# Side chains at the interface of a minibinder and a probable Fe(2+)-trafficking protein

The target is a small protein annotated as a probable Fe(2+)-trafficking protein. Its binding site combines two helices with two stretches of loop, and an 85-residue minibinder meets it with a helix, two strands and nearby loops.

Target sequence: MSRTVFCQKLQKEAPGLAFQTWPGELGKRIFENISQAAWDQWVNHQTMLINEYRLNPMDPKAKELIVSEMEKFLFGEGAEKPADYVPPQNPNDPIVDEF

Starting binder sequence: DDGYSFFAVFYDENGNPIFRTYALLVGQVYFMLFVHFNDYSKVEVEVVDEGRVGDLRYVTYRIRYRGRTYKLIVYYKDDAEFEYI

Modelled complex:
Amino acid sequence: MSRTVFCQKLQKEAPGLAFQTWPGELGKRIFENISQAAWDQWVNHQTMLINEYRLNPMDPKAKELIVSEMEKFLFGEGAEKPADYVPPQNPNDPIVDEF
Amino acid sequence: DDGYSFFAVFYDENGNPIFRTYALLVGQVYFMLFVHFNDYSKVEVEVVDEGRVGDLRYVTYRIRYRGRTYKLIVYYKDDAEFEYI
Repeated sequence: MSRTVFCQKLQKEAPGLAFQTWPGELGKRIFENISQAAWDQWVNHQTMLINEYRLNPMDPKAKELIVSEMEKFLFGEGAEKPADYVPPQNPNDPIVDEF
Repeated sequence: DDGYSFFAVFYDENGNPIFRTYALLVGQVYFMLFVHFNDYSKVEVEVVDEGRVGDLRYVTYRIRYRGRTYKLIVYYKDDAEFEYI
């Protein structure tokens, strides 16, 4: 029986993962917030990255790339500015309350 | 495991699973291990058992890191490209 999560990638309720698939705190975040379908999409995307860039697991840069791309793929790196984001301040004009 | 070539289970010193994953490439298992270990130059990997369970080939690895011992079991489908980690 699969459990249901609100999948942050798909933006809807969907079947979740049966177990933690990545180590550490990021792995817990994925388990709580990512559906099995979105994880499968990521595994396919990671496969393409490994093959296209010939990534070597022993290379710290390759590890950084994979982790960064995973966060972007699943959760959106550089997410839209929050509606409450305000630039440092002098320009308090009406556009300040936009995104 | 449908559509995947590998399944891996990584255990801590007490035999508790830290993670389990299916993979398309064995290198995807390597990336998860090296995310777990902060200094992979100090990771020692040794094959301690191998065999078959049903249609799957398996390899059990002892992994040592900074005085601690872990276990990784990797299962391979018959037509997956076999490779030790």

Every structure and binding outcome here comes from prediction, and none has been measured. Each mutant is made from the running best and compared with it, beginning with the starting binder.

## The binder helix beside target P57

The mutation G27->K, in the binder helix, gives a large predicted gain in binding. Glycine only grazes target P57, whereas lysine lies against both P57 and I50. Its long hydrocarbon stem probably covers nonpolar surface that glycine leaves bare, and lysine also suits a helix better. A backbone hydrogen bond from binder F34 to target K63 is lost, but the mutant becomes the running best.

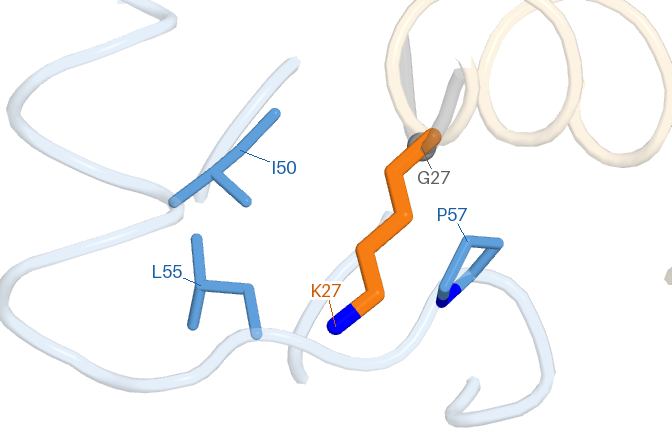
G27->K near target I50, L55 and P57, with the old binder overlaid on the new pose, the old side chain gray, the new one orange and target residues blue. Only one of the repeated predictions is pictured each time, with dashes for its possible hydrogen bonds; only those that persist from model to model count as bonds in the text.

## The second strand along the target loop

With R20->F, in the binder's second strand, computed binding goes down. Both residues rest against target F19 and form a backbone-to-backbone hydrogen bond with target Q20. These contacts do not explain the loss, and R20 stays.

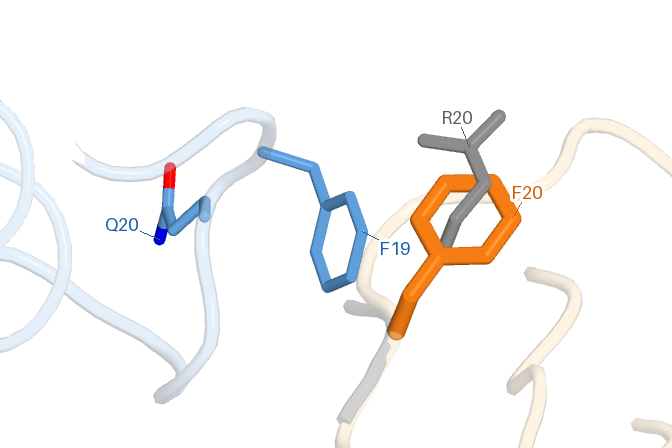
R20->F beside target F19 and Q20.

Further along the strand, Y22->R leaves predicted binding about unchanged. The tyrosine's contact with target F19 gives way to a glancing one with V43, while the backbone of binder F37 gains a hydrogen bond to target K63. The ring appears dispensable, although the running best keeps it.

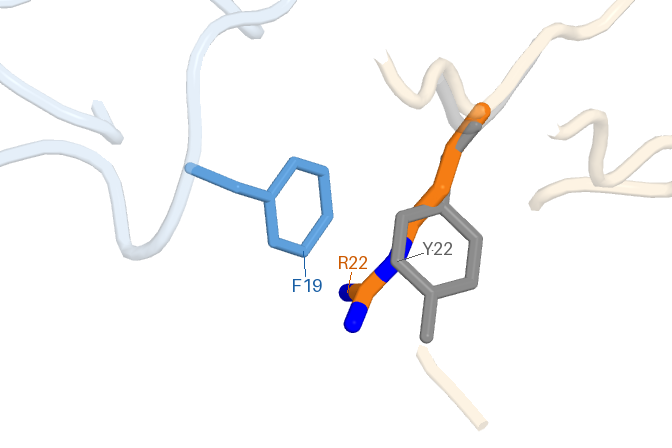
Y22->R beside target F19.

The I18->N mutant, on the same strand, is expected to be a weaker binder. Isoleucine has no steady target contact here, and asparagine only brushes target Q20. Beta-branched residues favor strands, so the cost may lie in the binder's own fold. I18 is retained.

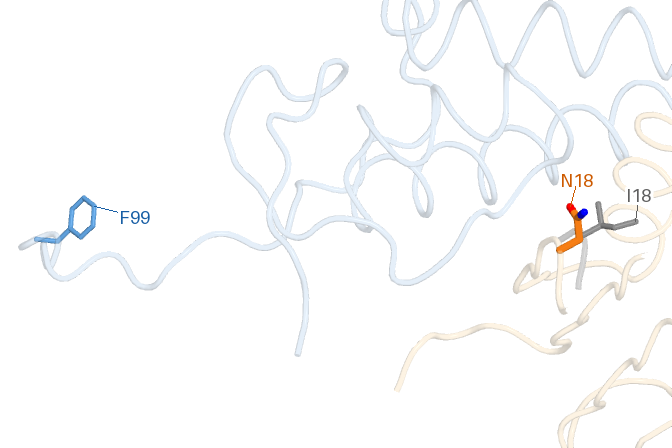
I18->N with target F99.

## The binder's flanking loops

For D2->N, in the binder's N-terminal loop, predicted binding is improved. Neither residue touches the target consistently, so contacts offer no explanation, though removing a negative charge might matter. N2 joins K27 in the running best.

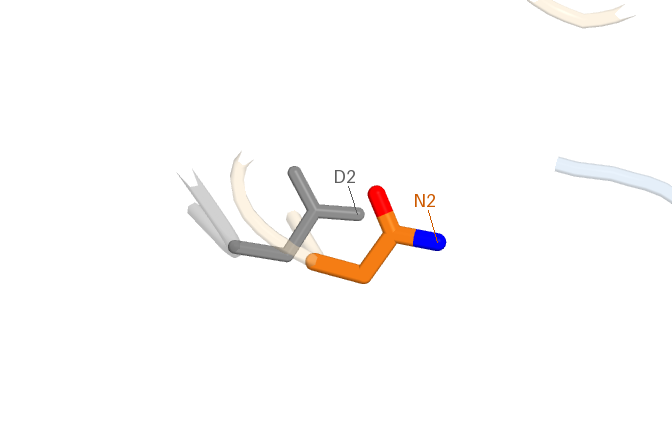
D2->N, with no target residue close enough to draw.

Computed binding holds about level with L24->I, in the loop before the binder helix. Both isomers sit against target V43 and N44, suggesting that this patch accepts either shape. Binder N2 also gains packing and a hydrogen bond with target D40, without evident benefit. L24 stays.

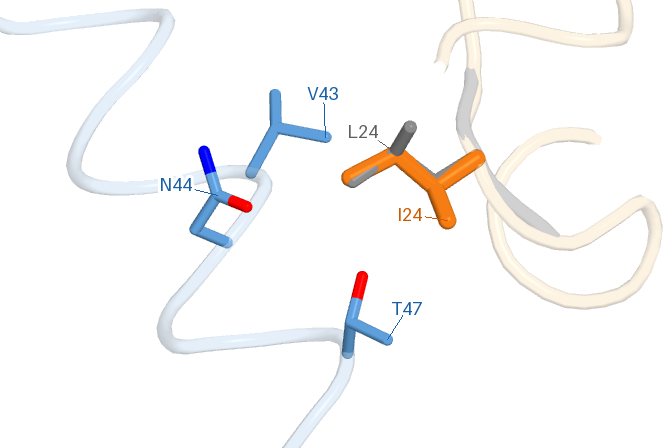
L24->I beside target V43, N44 and T47.

In the loop after the helix, Y40->V makes little difference to predicted binding. Tyrosine spans target M58 and P60, while the shorter valine reaches only M58. Elsewhere, binder V35 meets target V67 and the binder F37 backbone hydrogen bonds to target K63, which may offset the lost contact. The mutation is not carried forward.

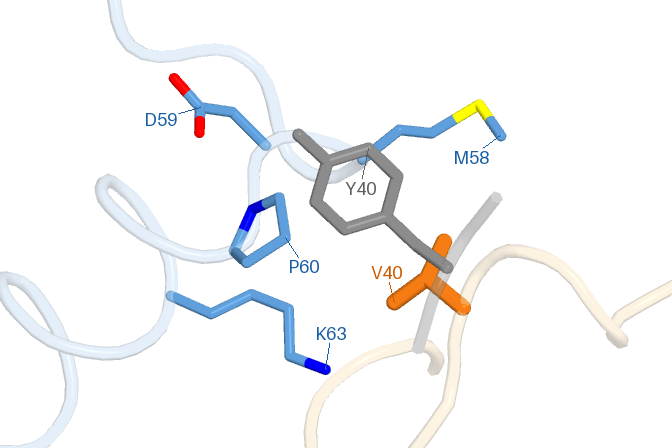
Y40->V beside target M58, D59, P60 and K63.

## The helix-to-helix contact and an outlying loop

Q28->M, in the binder helix, brings a large predicted loss. Glutamine lies against target Q46 and hydrogen bonds to T47 and the backbone of V43. Methionine touches target V43 and Q46 but makes neither bond. Packing by a side chain of similar size apparently cannot replace the amide, and Q28 stays.

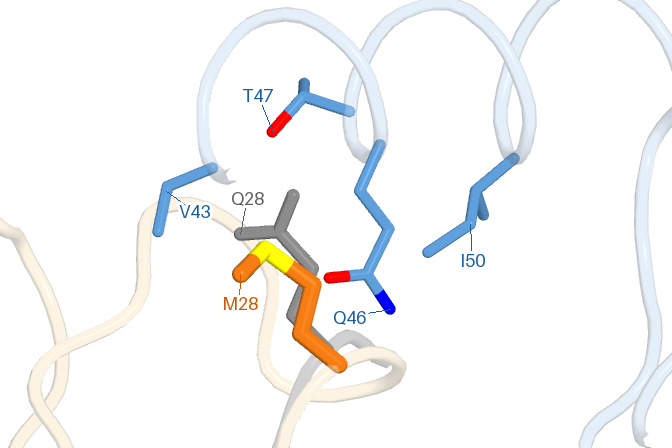
Q28->M among target V43, Q46, T47 and I50.

The binder loop mutant R66->D is less likely to bind, by the model. Neither residue has a steady target contact. Reversing the charge could affect the binder's fold or longer-range electrostatics, but the contacts leave the cause open. R66 is kept.

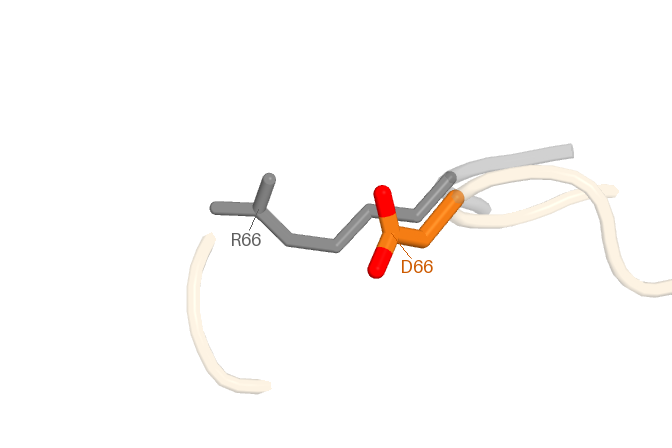
R66->D, with no target residue near enough to show.

Back in the helix, Q28->H sends computed binding sharply down. Histidine contacts target Q46 and T47 and keeps a hydrogen bond to T47, yet misses the V43 backbone. Both replacements of Q28 lose that backbone bond, which suggests that the reach and geometry of glutamine matter more than polarity alone. The running best is unaltered.

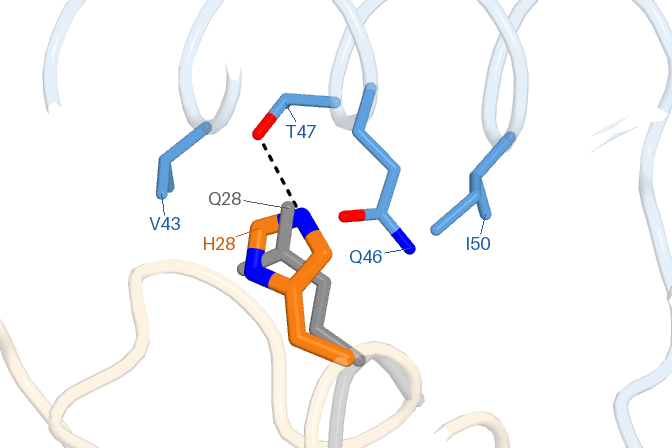
Q28->H among target V43, Q46, T47 and I50.

## The N-terminal loop at target D40

With Y4->N, predicted binding is greatly reduced. Tyrosine lies across target D40 and V43 and hydrogen bonds to D40, whereas asparagine holds no steady contact. Binder F7 and Y22 also lose their contacts with target F19. New contacts elsewhere, including a hydrogen bond from binder K27 to the target L55 backbone, do not make up the difference.

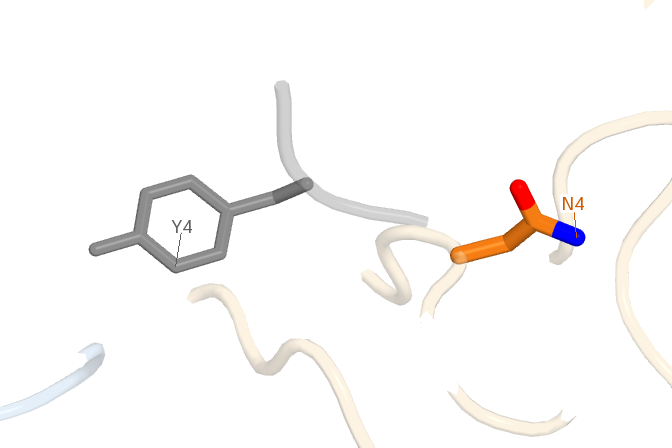
Y4->N, with the old binder overlaid on the new pose and no target residue close enough to draw.

At the same position, Y4->A gives a predicted loss, though a smaller one. Alanine likewise loses touch with target D40 and V43, and binder F7 again leaves target F19, while binder Q28 gains contact with target I50. Both mutants suggest that tyrosine's long, hydroxyl-tipped ring anchors this loop and helps position the adjoining strand. Y4 stays.

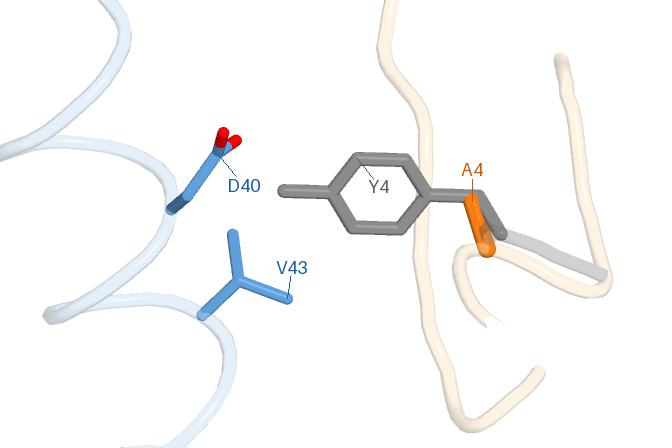
Y4->A beside target D40 and V43.

## The binder helix and the loop leading into it

The helix mutant M32->A is expected to be a much stronger binder. Alanine keeps methionine's contact with target W22, and the second strand gains new ones: binder I18 meets target P23, and binder F19 and T21 both meet target T21. A plausible reading is that methionine's bulk holds the target loop away, and a methyl group lets it settle against the strand. A32 enters the running best.

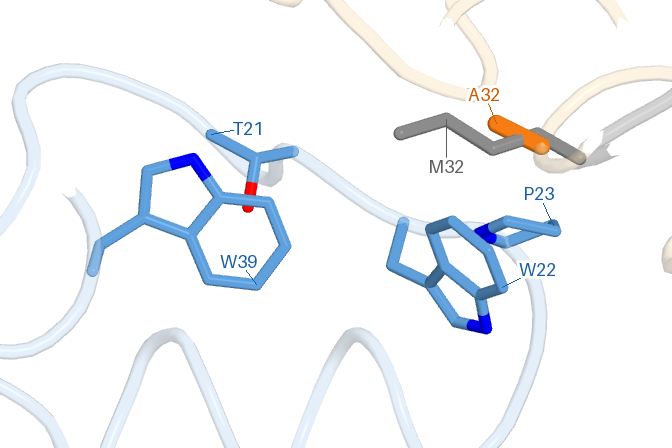
M32->A among target T21, W22, P23 and W39.

Predicted binding is essentially unchanged by K27->R. Arginine preserves lysine's contacts with target I50 and P57 and adds a hydrogen bond to the L55 backbone. An exposed hydrogen bond competes with water, which may be why it adds little. K27 remains.

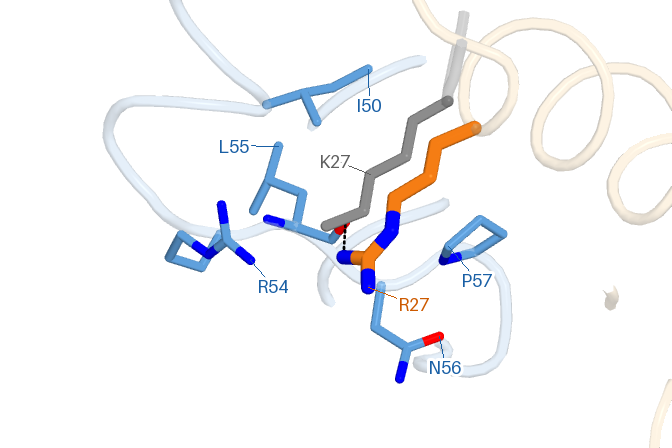
K27->R near target I50, R54, L55, N56 and P57.

The K27->M mutant is about as likely to bind as the running best, by the model. Methionine keeps the contact with target P57 but lacks both the charge and the contact with I50. Since lysine, arginine and methionine fare alike, their shared asset is probably a long, helix-friendly side chain that reaches P57. Lysine is again retained.

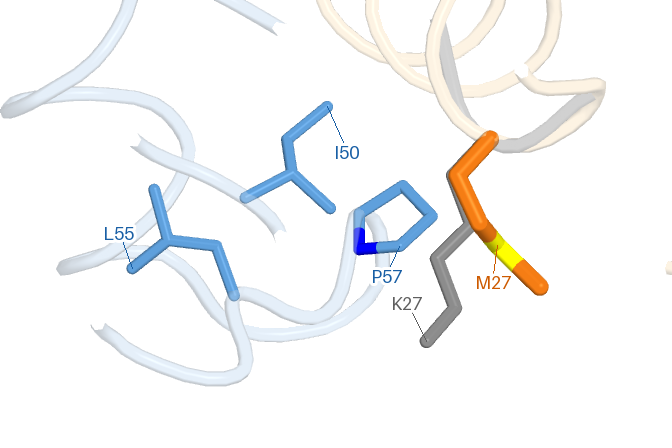
K27->M near target I50, L55 and P57.

In the preceding loop, L24->Y leaves computed binding about where it is. Tyrosine rests on target V43 and N44 just as leucine and isoleucine do, so the patch seems to have room for a ring without rewarding it. L24 stays.

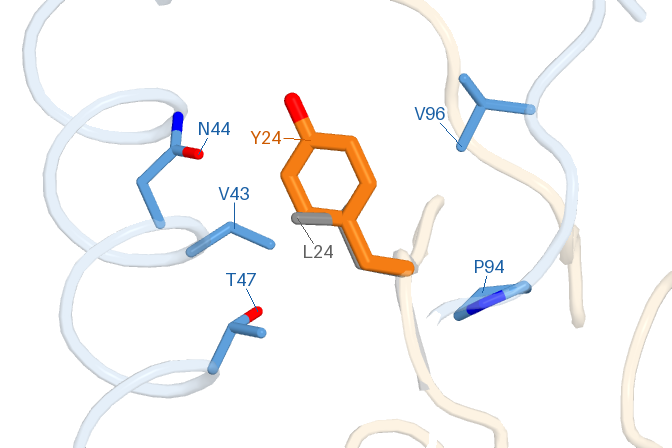
L24->Y near target V43, N44, T47, P94 and V96, with the old binder overlaid on the new pose.

## The whole interface

The overall best design carries D2->N, G27->K and M32->A. Its predicted binding is greatly improved over the start, and its interface is modelled with confidence.

Final binder sequence: DNGYSFFAVFYDENGNPIFRTYALLVKQVYFALFVHFNDYSKVEVEVVDEGRVGDLRYVTYRIRYRGRTYKLIVYYKDDAEFEYI

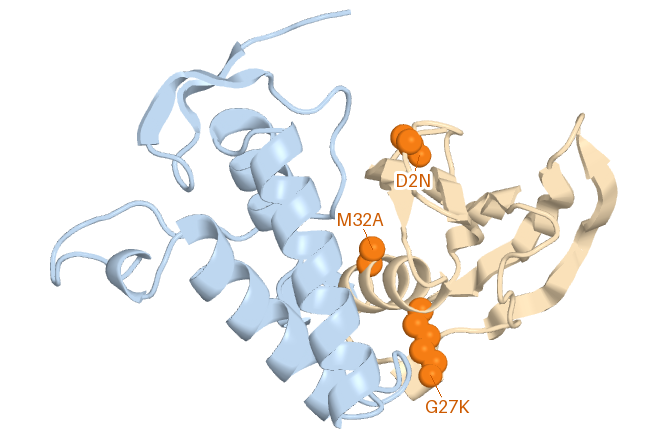
The final complex, with the target pale blue, the binder pale orange and the side chains that differ from the start as orange spheres.

The predictions favor two specific anchors on the binder: tyrosine at position 4, against target D40 and V43, and glutamine at 28, bonded to target T47 and the V43 backbone. They also favor a long side chain at 27 reaching target P57, and a small one at 32 beside target W22. Binder F31, F34 and V35 supply much of the remaining hydrophobic face, although no mutant tests them.

Binder positions 22, 24 and 40 tolerate the replacements tried. Elsewhere the predictions prefer I18 to asparagine, R20 to phenylalanine, and N2 and R66 to aspartate. Above all, they argue against shortening Y4, replacing the amide of Q28, leaving glycine at 27 or crowding position 32 with methionine.